# Mutating a minibinder against a Hyphomonas MarR regulator

The starting design was a 90-residue helical minibinder, modelled with its second, third and fourth helices against a MarR family winged helix-turn-helix transcriptional regulator from Hyphomonas.

Target sequence: MRAAEEARHKAGLSRPELQILMAIRYTPGQTVGDLRDSLSMTVPTFARIIGELDKRGLIEREREQASDKRRRTLTLSDAGTTLTTQITIVLRERLRLAYRAAGPDAVEGARKVMDALVK

Starting binder: MTREEVIEEIERDIDRLVRETGVLPDALEIHISALLAGFRRMENVPAARMLHRFLARTLEELGAAKANGEDKSEAYENLADAVIMIDLNS

In silico complex, binder last:
């Protein structure tokens, strides 16, 4: 994950901040409680990080329809979507190259990249 | 269920989805193998289940795009993003 770590660092995001942003982006429609449970974070830690992301304008809070005030969901703002995309673009490029070159050399290159990234 | 049982369930389901959707060029198979190895290292079971849902949805979208003759779908890019999500949660 060296390239993704560098991109995260340049974006000024801690790992937990990126973890939350990515979960919001790719598992949409979760309530705040569902999201916290999925990430196994303590209430104080989760609340602090959500507050920081909100202050940076990276997330938006949505209220449920008028009859259900107990469910709130989170979405990424345009800035949050842009920032997470900047981080993922390196891995997307590596995958795109592997699929376009779908021969023995490309398969070996893709294996090396995936092994390094999931360690 | 134990963590190991949950991970084995996820592995079986992903293997089934890969077979049923027919999304296997050689490079994708190696990518899926790396993702499954990442799940094996994941200690956070709720996160593993969240990422399982995301990966399963992505594989279904790839299968649909392949069936429609669409080889440049955003579902393909979302699969690469799954690697990052597994790393963040492992």
């Amino acid at each position: 994950m060296r390239a993704a770590e560098e991109a995260r660092h340049k974006a000024g995001l801690s790992r937990p901040e990126l973890q939350i942003l990515m979960a919001i982006r790719y598992t949409p429609g979760q309530t705040v409680g569902d999201l916290r449970d999925s990430l196994s974070m303590t209430v104080p830690t989760f609340a602090r990080i959500i507050g920081e992301l909100d202050k940076r304008g990276l997330i938006e809070r949505e209220r449920e329809q008028a009859s259900d005030k107990r469910r709130r969901t989170l979405t990424l703002s345009d800035a949050g979507t842009t920032l997470t995309t900047q981080i993922t673009i390196v891995l997307r490029e590596r995958l795109r190259l592997a699929y376009r070159a779908a021969g023995p050399d490309a398969v070996e290159g893709a294996r090396k990249v995936m092994d390094a990234l999931v360690k | 269920m134990t963590r190991e049982e949950v991970i084995e369930e996820i592995e079986r389901d992903i293997d089934r989805l890969v077979r049923e959707t027919g999304v296997l060029p050689d490079a994708l198979e190696i990518h899926i193998s790396a993702l499954l190895a990442g799940f094996r290292r994941m200690e956070n079971v709720p996160a593993a289940r969240m990422l399982h849902r995301f990966l399963a949805r992505t594989l279904e979208e790839l299968g649909a795009a392949k069936a429609n003759g669409e080889d440049k779908s955003e579902a393909y890019e979302n699969l690469a993003d799954a690697v990052i999500m597994i790393d963040l949660n492992s």

Binder helix 2 lay across target Leu95, Tyr99 and the stretch from Val107 to Arg111, while helix 3 covered target Tyr26 and Ser38. Helix 4 placed Ile84, Met85 and Leu88 around target Met22, and its Glu77 and Asp81 formed salt bridges with target Arg92. Nothing was measured: the complexes were predicted, and each outcome came from scoring their interfaces. The starting design was the first baseline, and only a superior variant replaced it.

## The surface around target Met22

Round 1 changed binder Leu88 to Met, which was inferior by the score. Leucine had nestled among target Arg15, Leu18, Gln19 and Met22, whereas the variant could not be placed reliably. Both side chains are hydrophobic, so the site may prefer leucine's branched shape to a longer, more flexible chain.

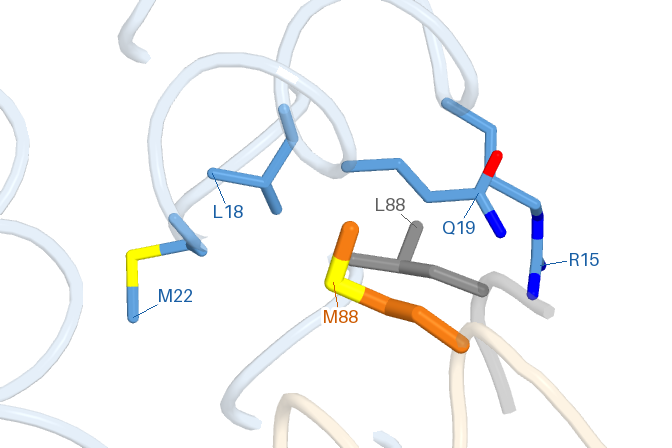
Binder Leu88 to Met, with the old side chain in gray, the new in orange, and target Arg15, Leu18, Gln19 and Met22 in blue. Here and below, any dashes link polar atoms that lie close in one sampled model; some don't hold up in repeat predictions, and the text doesn't count them.

In round 2, binder Gly38 to Met and Met50 to Tyr together scored as inferior. Gly38 had made no consistent contact, but Met50 had rested on target Ala23, Thr27 and Ser38. The new pose was uncertain. A rigid ring might have crowded that patch, though the added bulk at position 38 could also have been responsible.

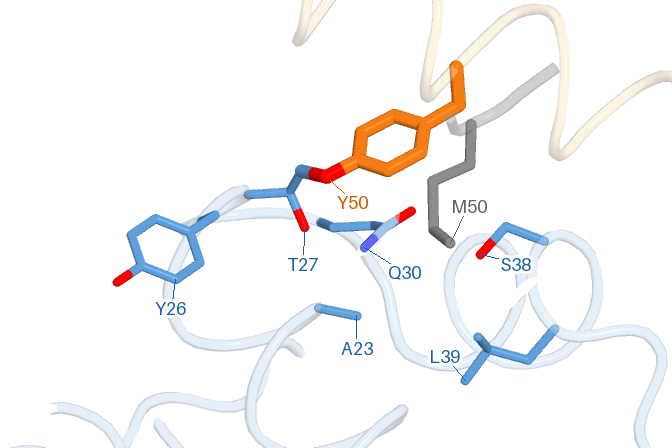
Binder Met50 to Tyr, near target Ala23, Tyr26, Thr27 and Ser38.

Round 3 paired binder His31 to Trp with Met85 to Val, and the score rated the pair inferior. His31 had touched target Leu95, and Met85 had reached target Met22 and Tyr26. With no dependable pose, an oversized tryptophan and a valine too short to reach were both plausible causes.

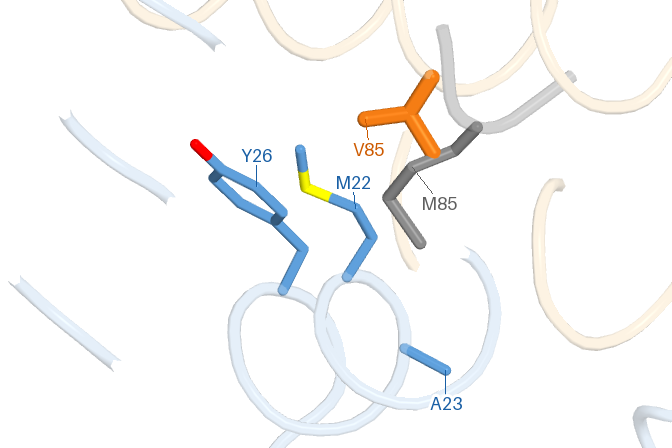
Binder Met85 to Val, beside target Met22, Ala23 and Tyr26.

## The target's C-terminal helix

Round 4 combined binder Asp15 to Ile with Glu29 to Ala. The variant was far superior by the score and became the baseline. Neither acidic residue had held a steady contact, but Ile15 packed against target Leu117 and Val118, and Ala29 against target Arg111 and Met114. Binder Val18 and Arg19 also reached target Val118, and binder Leu24 met target Met114. In exchange, binder Ala27 left target Tyr99, and binder Ile84 left target Met22 and Thr88.

Carboxylates are costly to bury, so removing them probably let helices 1 and 2 settle onto this largely hydrophobic face. Each mutation's share of the gain remained unknown.

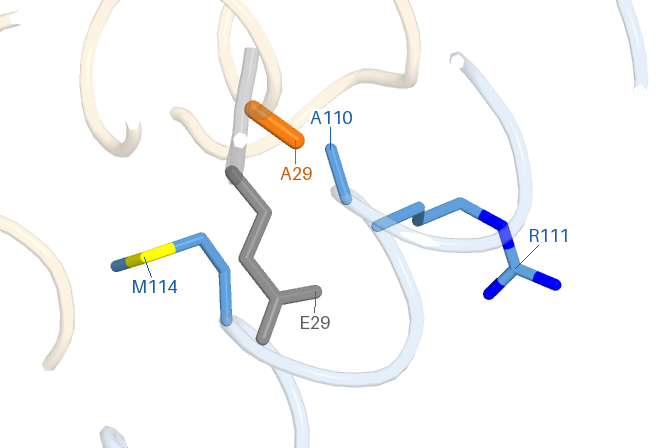
Binder Glu29 to Ala, with target Ala110, Arg111 and Met114.

## Binder helix 4 and the neighbouring helices

Binder Asp87 to Ile, in round 5, was far inferior to the new baseline by the score. Aspartate had leaned on target Met1 and made a backbone hydrogen bond to target Arg15. The variant gave no trustworthy pose, perhaps because isoleucine, which branches right beside the backbone, fitted this helix end poorly.

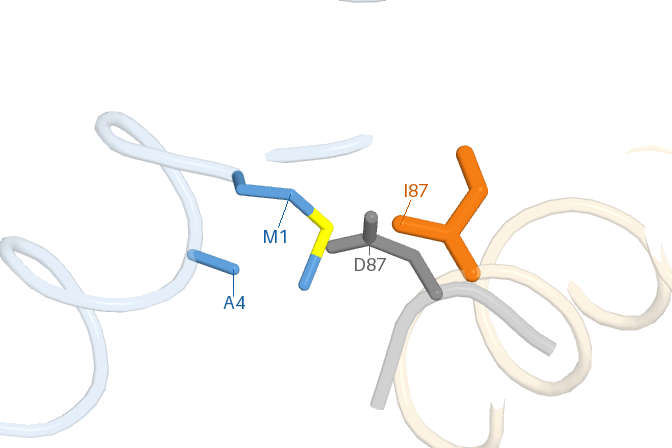
Binder Asp87 to Ile, next to target Met1 and Ala4.

Round 6 took binder Ala34 to Val and Leu88 to Gln, with a far inferior score. Ala34 had only grazed target Tyr99. Leu88 had packed against target Leu18 and Met22, with backbone hydrogen bonds to target Arg15 and Gln19. No clear pose emerged. A polar amide may have suited those hydrophobic partners badly, although the valine could not be excluded as a cause.

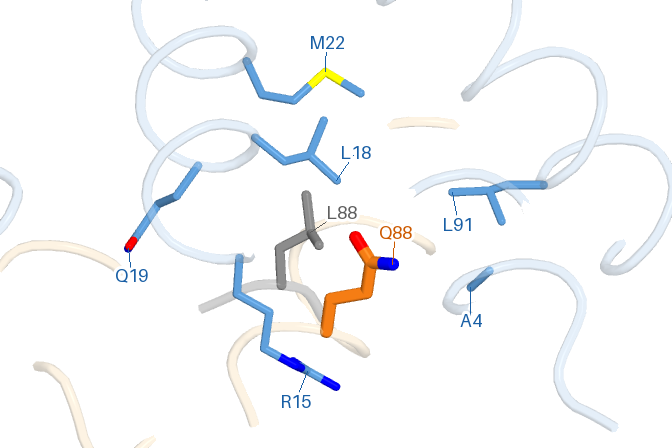
Binder Leu88 to Gln, among target Arg15, Leu18, Gln19 and Met22.

Changing binder His31 to Asn in round 7 left the score about level, and histidine stayed. Either residue lay against target Tyr99 and hydrogen-bonded to it, suggesting that a small amide could do the work of the imidazole ring.

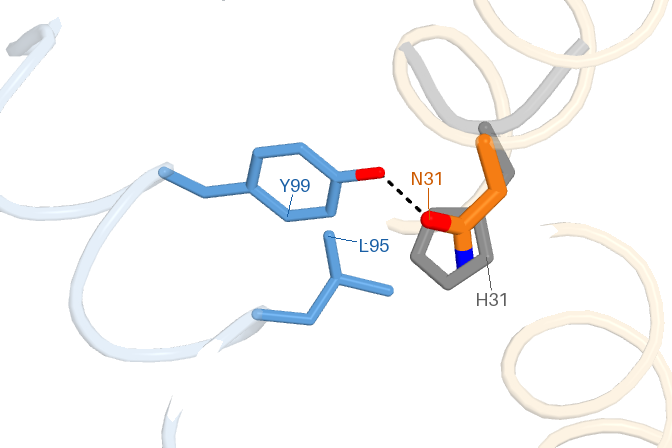
Binder His31 to Asn, with target Leu95 and Tyr99.

Round 8 introduced binder Glu77 to Asp and Leu88 to Tyr. By the score, this was far inferior. Glu77 had lain along target Arg92 and formed a salt bridge with it, but the variant's contacts could not be resolved. The shorter acid might have reached less well, or tyrosine might have overfilled the space by target Leu18 and Met22.

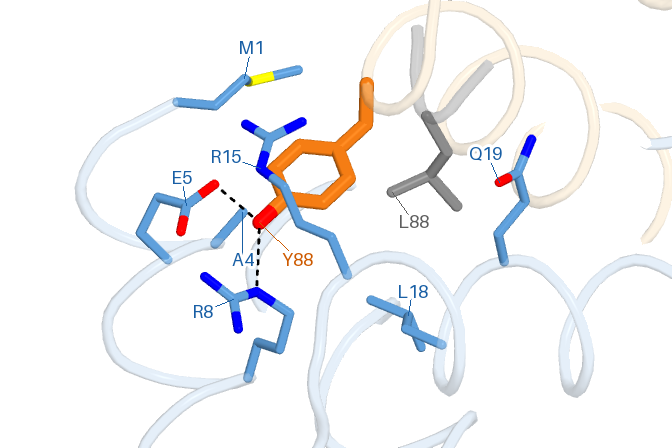
Binder Leu88 to Tyr, near target Met1, Ala4, Arg15, Leu18 and Gln19.

Binder Pro46 to Asn and Leu88 to Thr followed in round 9 and also scored as far inferior. Pro46 had sat against target Ser38, and Leu88 against target Leu18 and Met22. Both nonpolar contact residues became polar, and either change could have accounted for the lack of a reliable pose.

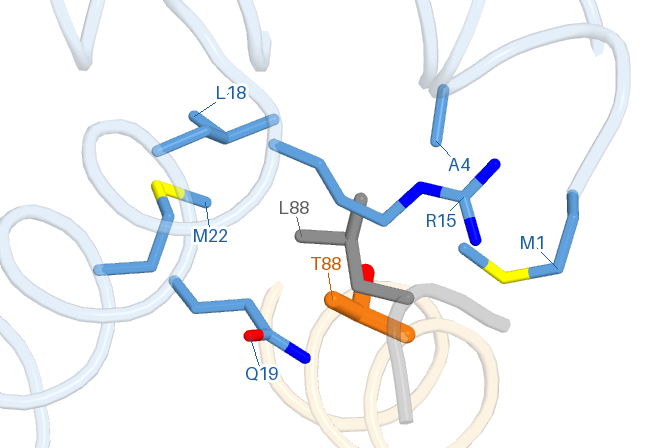
Binder Leu88 to Thr, with target Arg15, Leu18, Gln19 and Met22.

Round 10 mutated binder Glu77 to Thr and Ile84 to Asp, a combination the score judged far inferior. Threonine could not keep the salt bridge to target Arg92, and aspartate put a charge where isoleucine had packed against target Leu91 and Arg92. These were only possible explanations, since the variant's placement was doubtful.

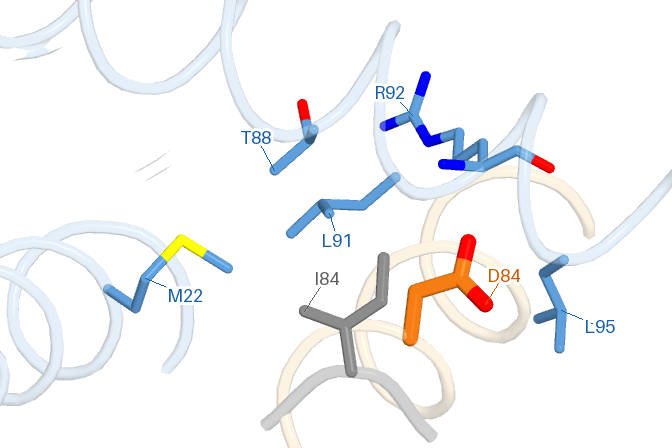
Binder Ile84 to Asp, overlaid on the earlier design's pose, with target Met22, Thr88, Leu91, Arg92 and Leu95.

In round 11, binder Ser90 to Asp was comparable to the baseline by the score and was not kept. The terminal serine had merely brushed target Arg15, and aspartate found no lasting partner, so the added charge yielded no salt bridge.

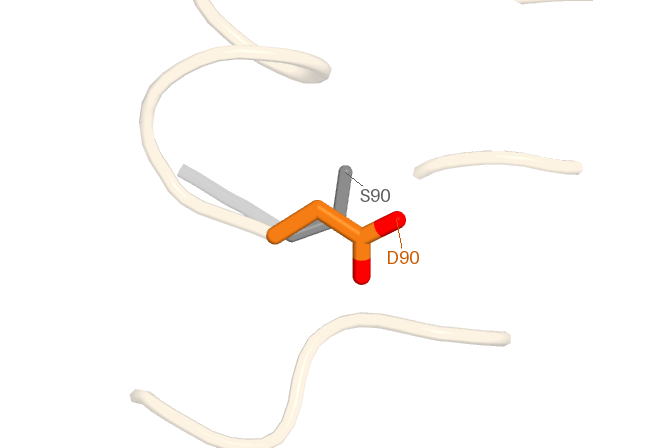
Binder Ser90 to Asp, with no target residue near enough to draw.

Round 12 changed binder Asp87 to Met. The score hardly moved, and the baseline stood. Methionine held neither the contact with target Met1 nor the backbone bond to target Arg15. Those contacts and the charge therefore seemed dispensable, which pointed to isoleucine's shape as the trouble in round 5.

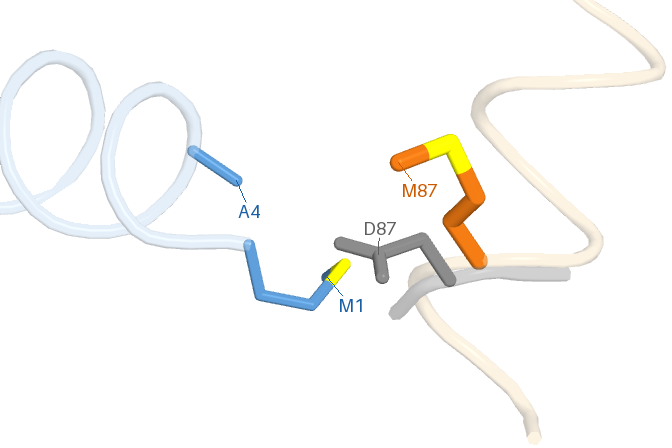
Binder Asp87 to Met, beside target Met1 and Ala4.

Binder Arg53 to Met with Glu77 to Phe made round 13 inferior by the score. Met53 lost arginine's faint touch on target Gln30 and Ser38. Phe77 still lay against target Arg92 but could not pair with its charge, and binder Arg57 lost its hydrogen bond to the backbone of target Tyr26. The missing salt bridge was a plausible cost, though not an isolated one.

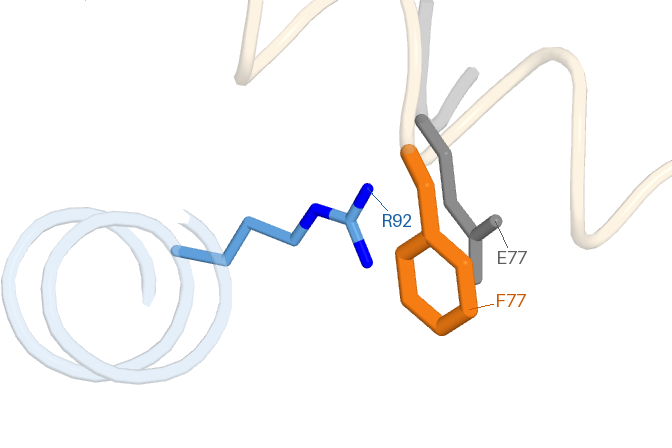
Binder Glu77 to Phe, with target Arg92.

## Around target Arg111 and Met114

Round 14 took binder Ile15 to Tyr, which proved inferior by the score. Tyrosine kept target Val118 but traded target Leu117 for Met114. Elsewhere, binder Leu24 gained target Arg111 and binder Ile84 regained target Met22. A compact aliphatic fit beside target Leu117 apparently mattered more than these additions.

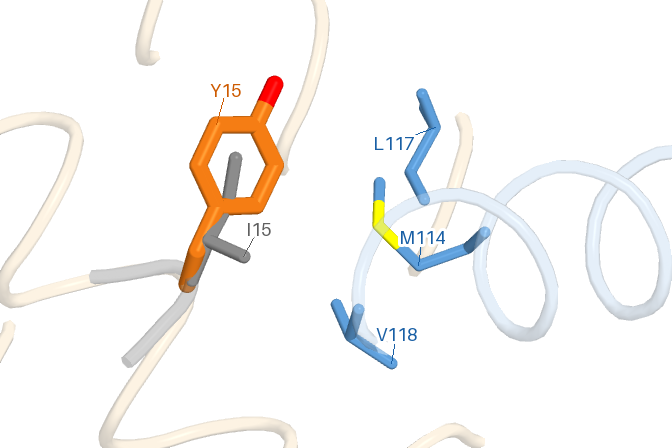
Binder Ile15 to Tyr, with target Met114, Leu117 and Val118.

For round 15, binder Asp26 to Pro and Leu36 to Ala gave a far inferior score. Asp26 had formed a salt bridge with target Arg111, despite the like charge of nearby target Glu108, and Leu36 had touched target Met114. The variant had no convincing pose. Losing the charge, constraining the backbone or shrinking the leucine could each have contributed.

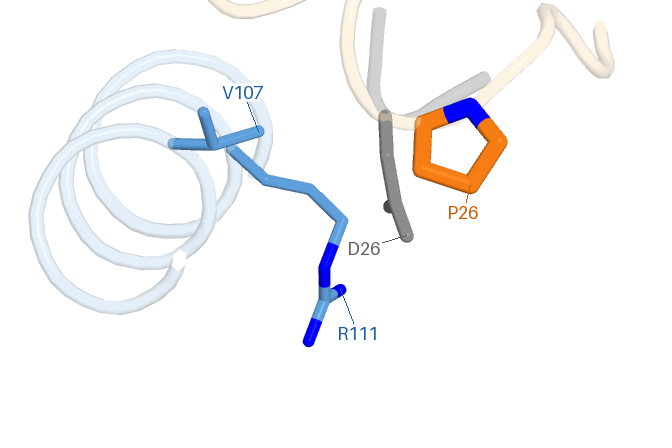
Binder Asp26 to Pro, overlaid on the earlier design's pose, with target Val107 and Arg111.

## Binder helix 3 and target Tyr26

Round 16 joined binder Leu51 to Ile with Phe54 to Lys. By the score the pair was far superior, and both entered the baseline. Ile51 packed against target Tyr26, where leucine had made no stable contact, and Lys54 kept phenylalanine's contact with that residue. Binder Met85 also gained target Ala23. Hydrogen bonds were lost from binder Arg57 and Asp81 to target Tyr26, and from binder Asp87 to target Arg15.

Isoleucine and lysine's flexible hydrocarbon stem may have fitted the tyrosine more snugly, but the contacts did not fully explain so large a gain, and neither mutation was tested alone.

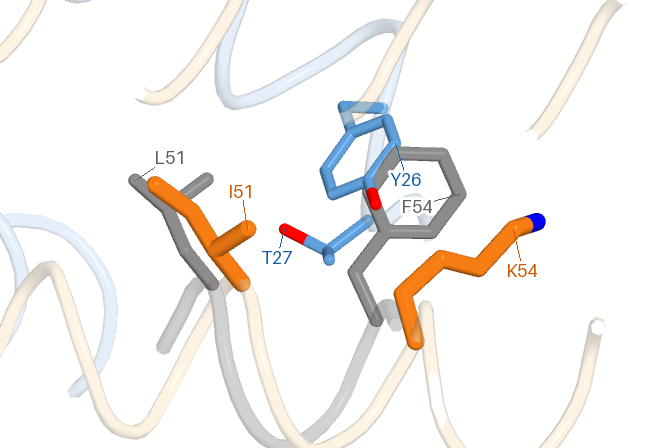
Binder Leu51 to Ile and Phe54 to Lys, with target Tyr26 and Thr27.

## Binder helix 2 and its preceding loop

Binder Ile32 to Val, in round 17, was about equal by the score and was set aside. Both residues touched target Met114, so isoleucine's extra carbon appeared to add little.

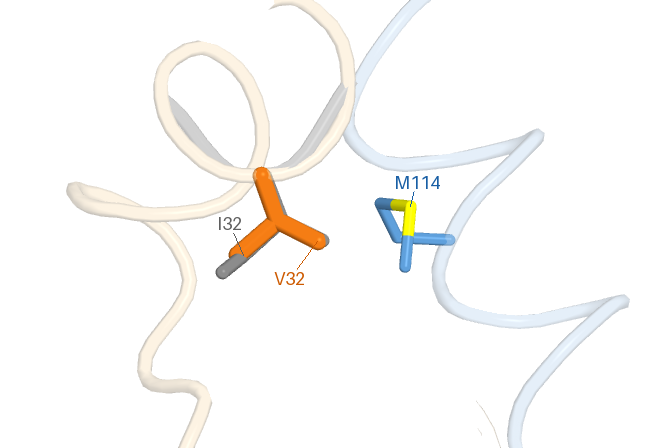
Binder Ile32 to Val, beside target Met114.

Round 18 changed binder Pro25 to Asp, which was superior by the score and was kept. Proline had made no steady contact, and aspartate only skimmed target Arg111 and Met114. Binder Leu28 replaced Ile32 against target Met114, binder Lys54 gained a hydrogen bond to the backbone of target Tyr26, and binder Met50 lost target Thr27. A freer loop or attraction toward target Arg111 might have helped, although Asp25 formed no salt bridge.

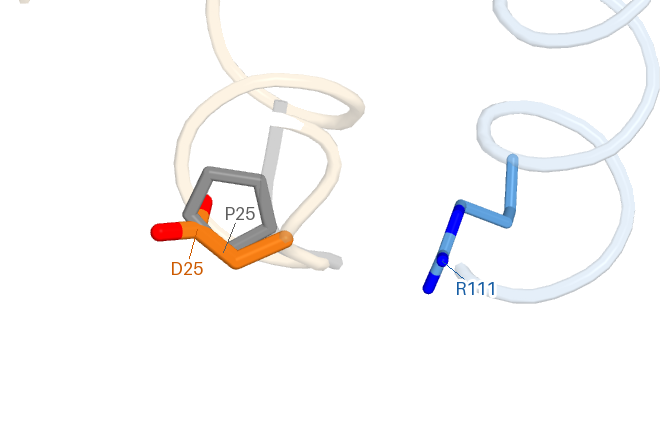
Binder Pro25 to Asp, near target Arg111.

## The whole interface

The best design carried binder Asp15 to Ile, Pro25 to Asp, Glu29 to Ala, Leu51 to Ile and Phe54 to Lys. It was far superior to the start by the score, and its interface was predicted with confidence.

Final binder: MTREEVIEEIERDIIRLVRETGVLDDALAIHISALLAGFRRMENVPAARMIHRKLARTLEELGAAKANGEDKSEAYENLADAVIMIDLNS

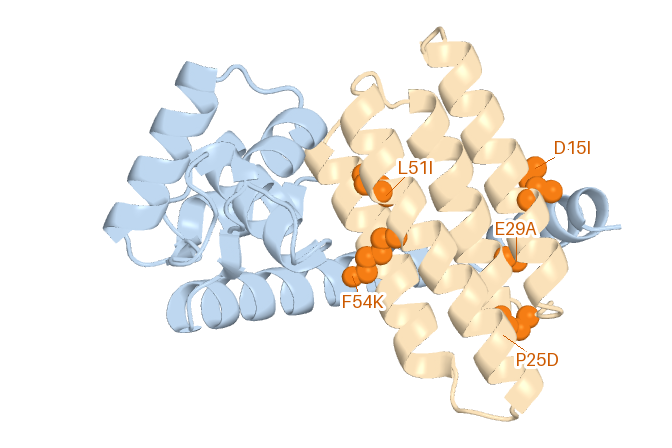
The final complex, with the target in pale blue, the binder in pale orange and the side chains that differ from the start as orange spheres.

The predictions favored nonpolar side chains facing the target's C-terminal helix: isoleucine rather than tyrosine at binder position 15, together with alanine at 29. Nearby, they preferred aspartate to proline at binder position 25, while binder Asp26 paired with target Arg111. Around target Tyr26, they favored binder Ile51 and Lys54 as a pair, with binder Met50 and Met85 covering adjacent surface.

On binder helix 4, the favored design kept hydrophobic Ile84 and Leu88, plus acidic Glu77 and Asp81 facing target Arg92. Every variant replacing binder Leu88 or Glu77 was inferior, though only Leu88 to Met was tested alone. The binder tolerated Asn31, Val32, Met87 and Asp90 without benefit. For predicted binding, the changes to avoid were isoleucine at 87, tyrosine at 15, methionine at 88 and, less certainly, lost salt bridges or polar and oversized replacements at the hydrophobic contacts.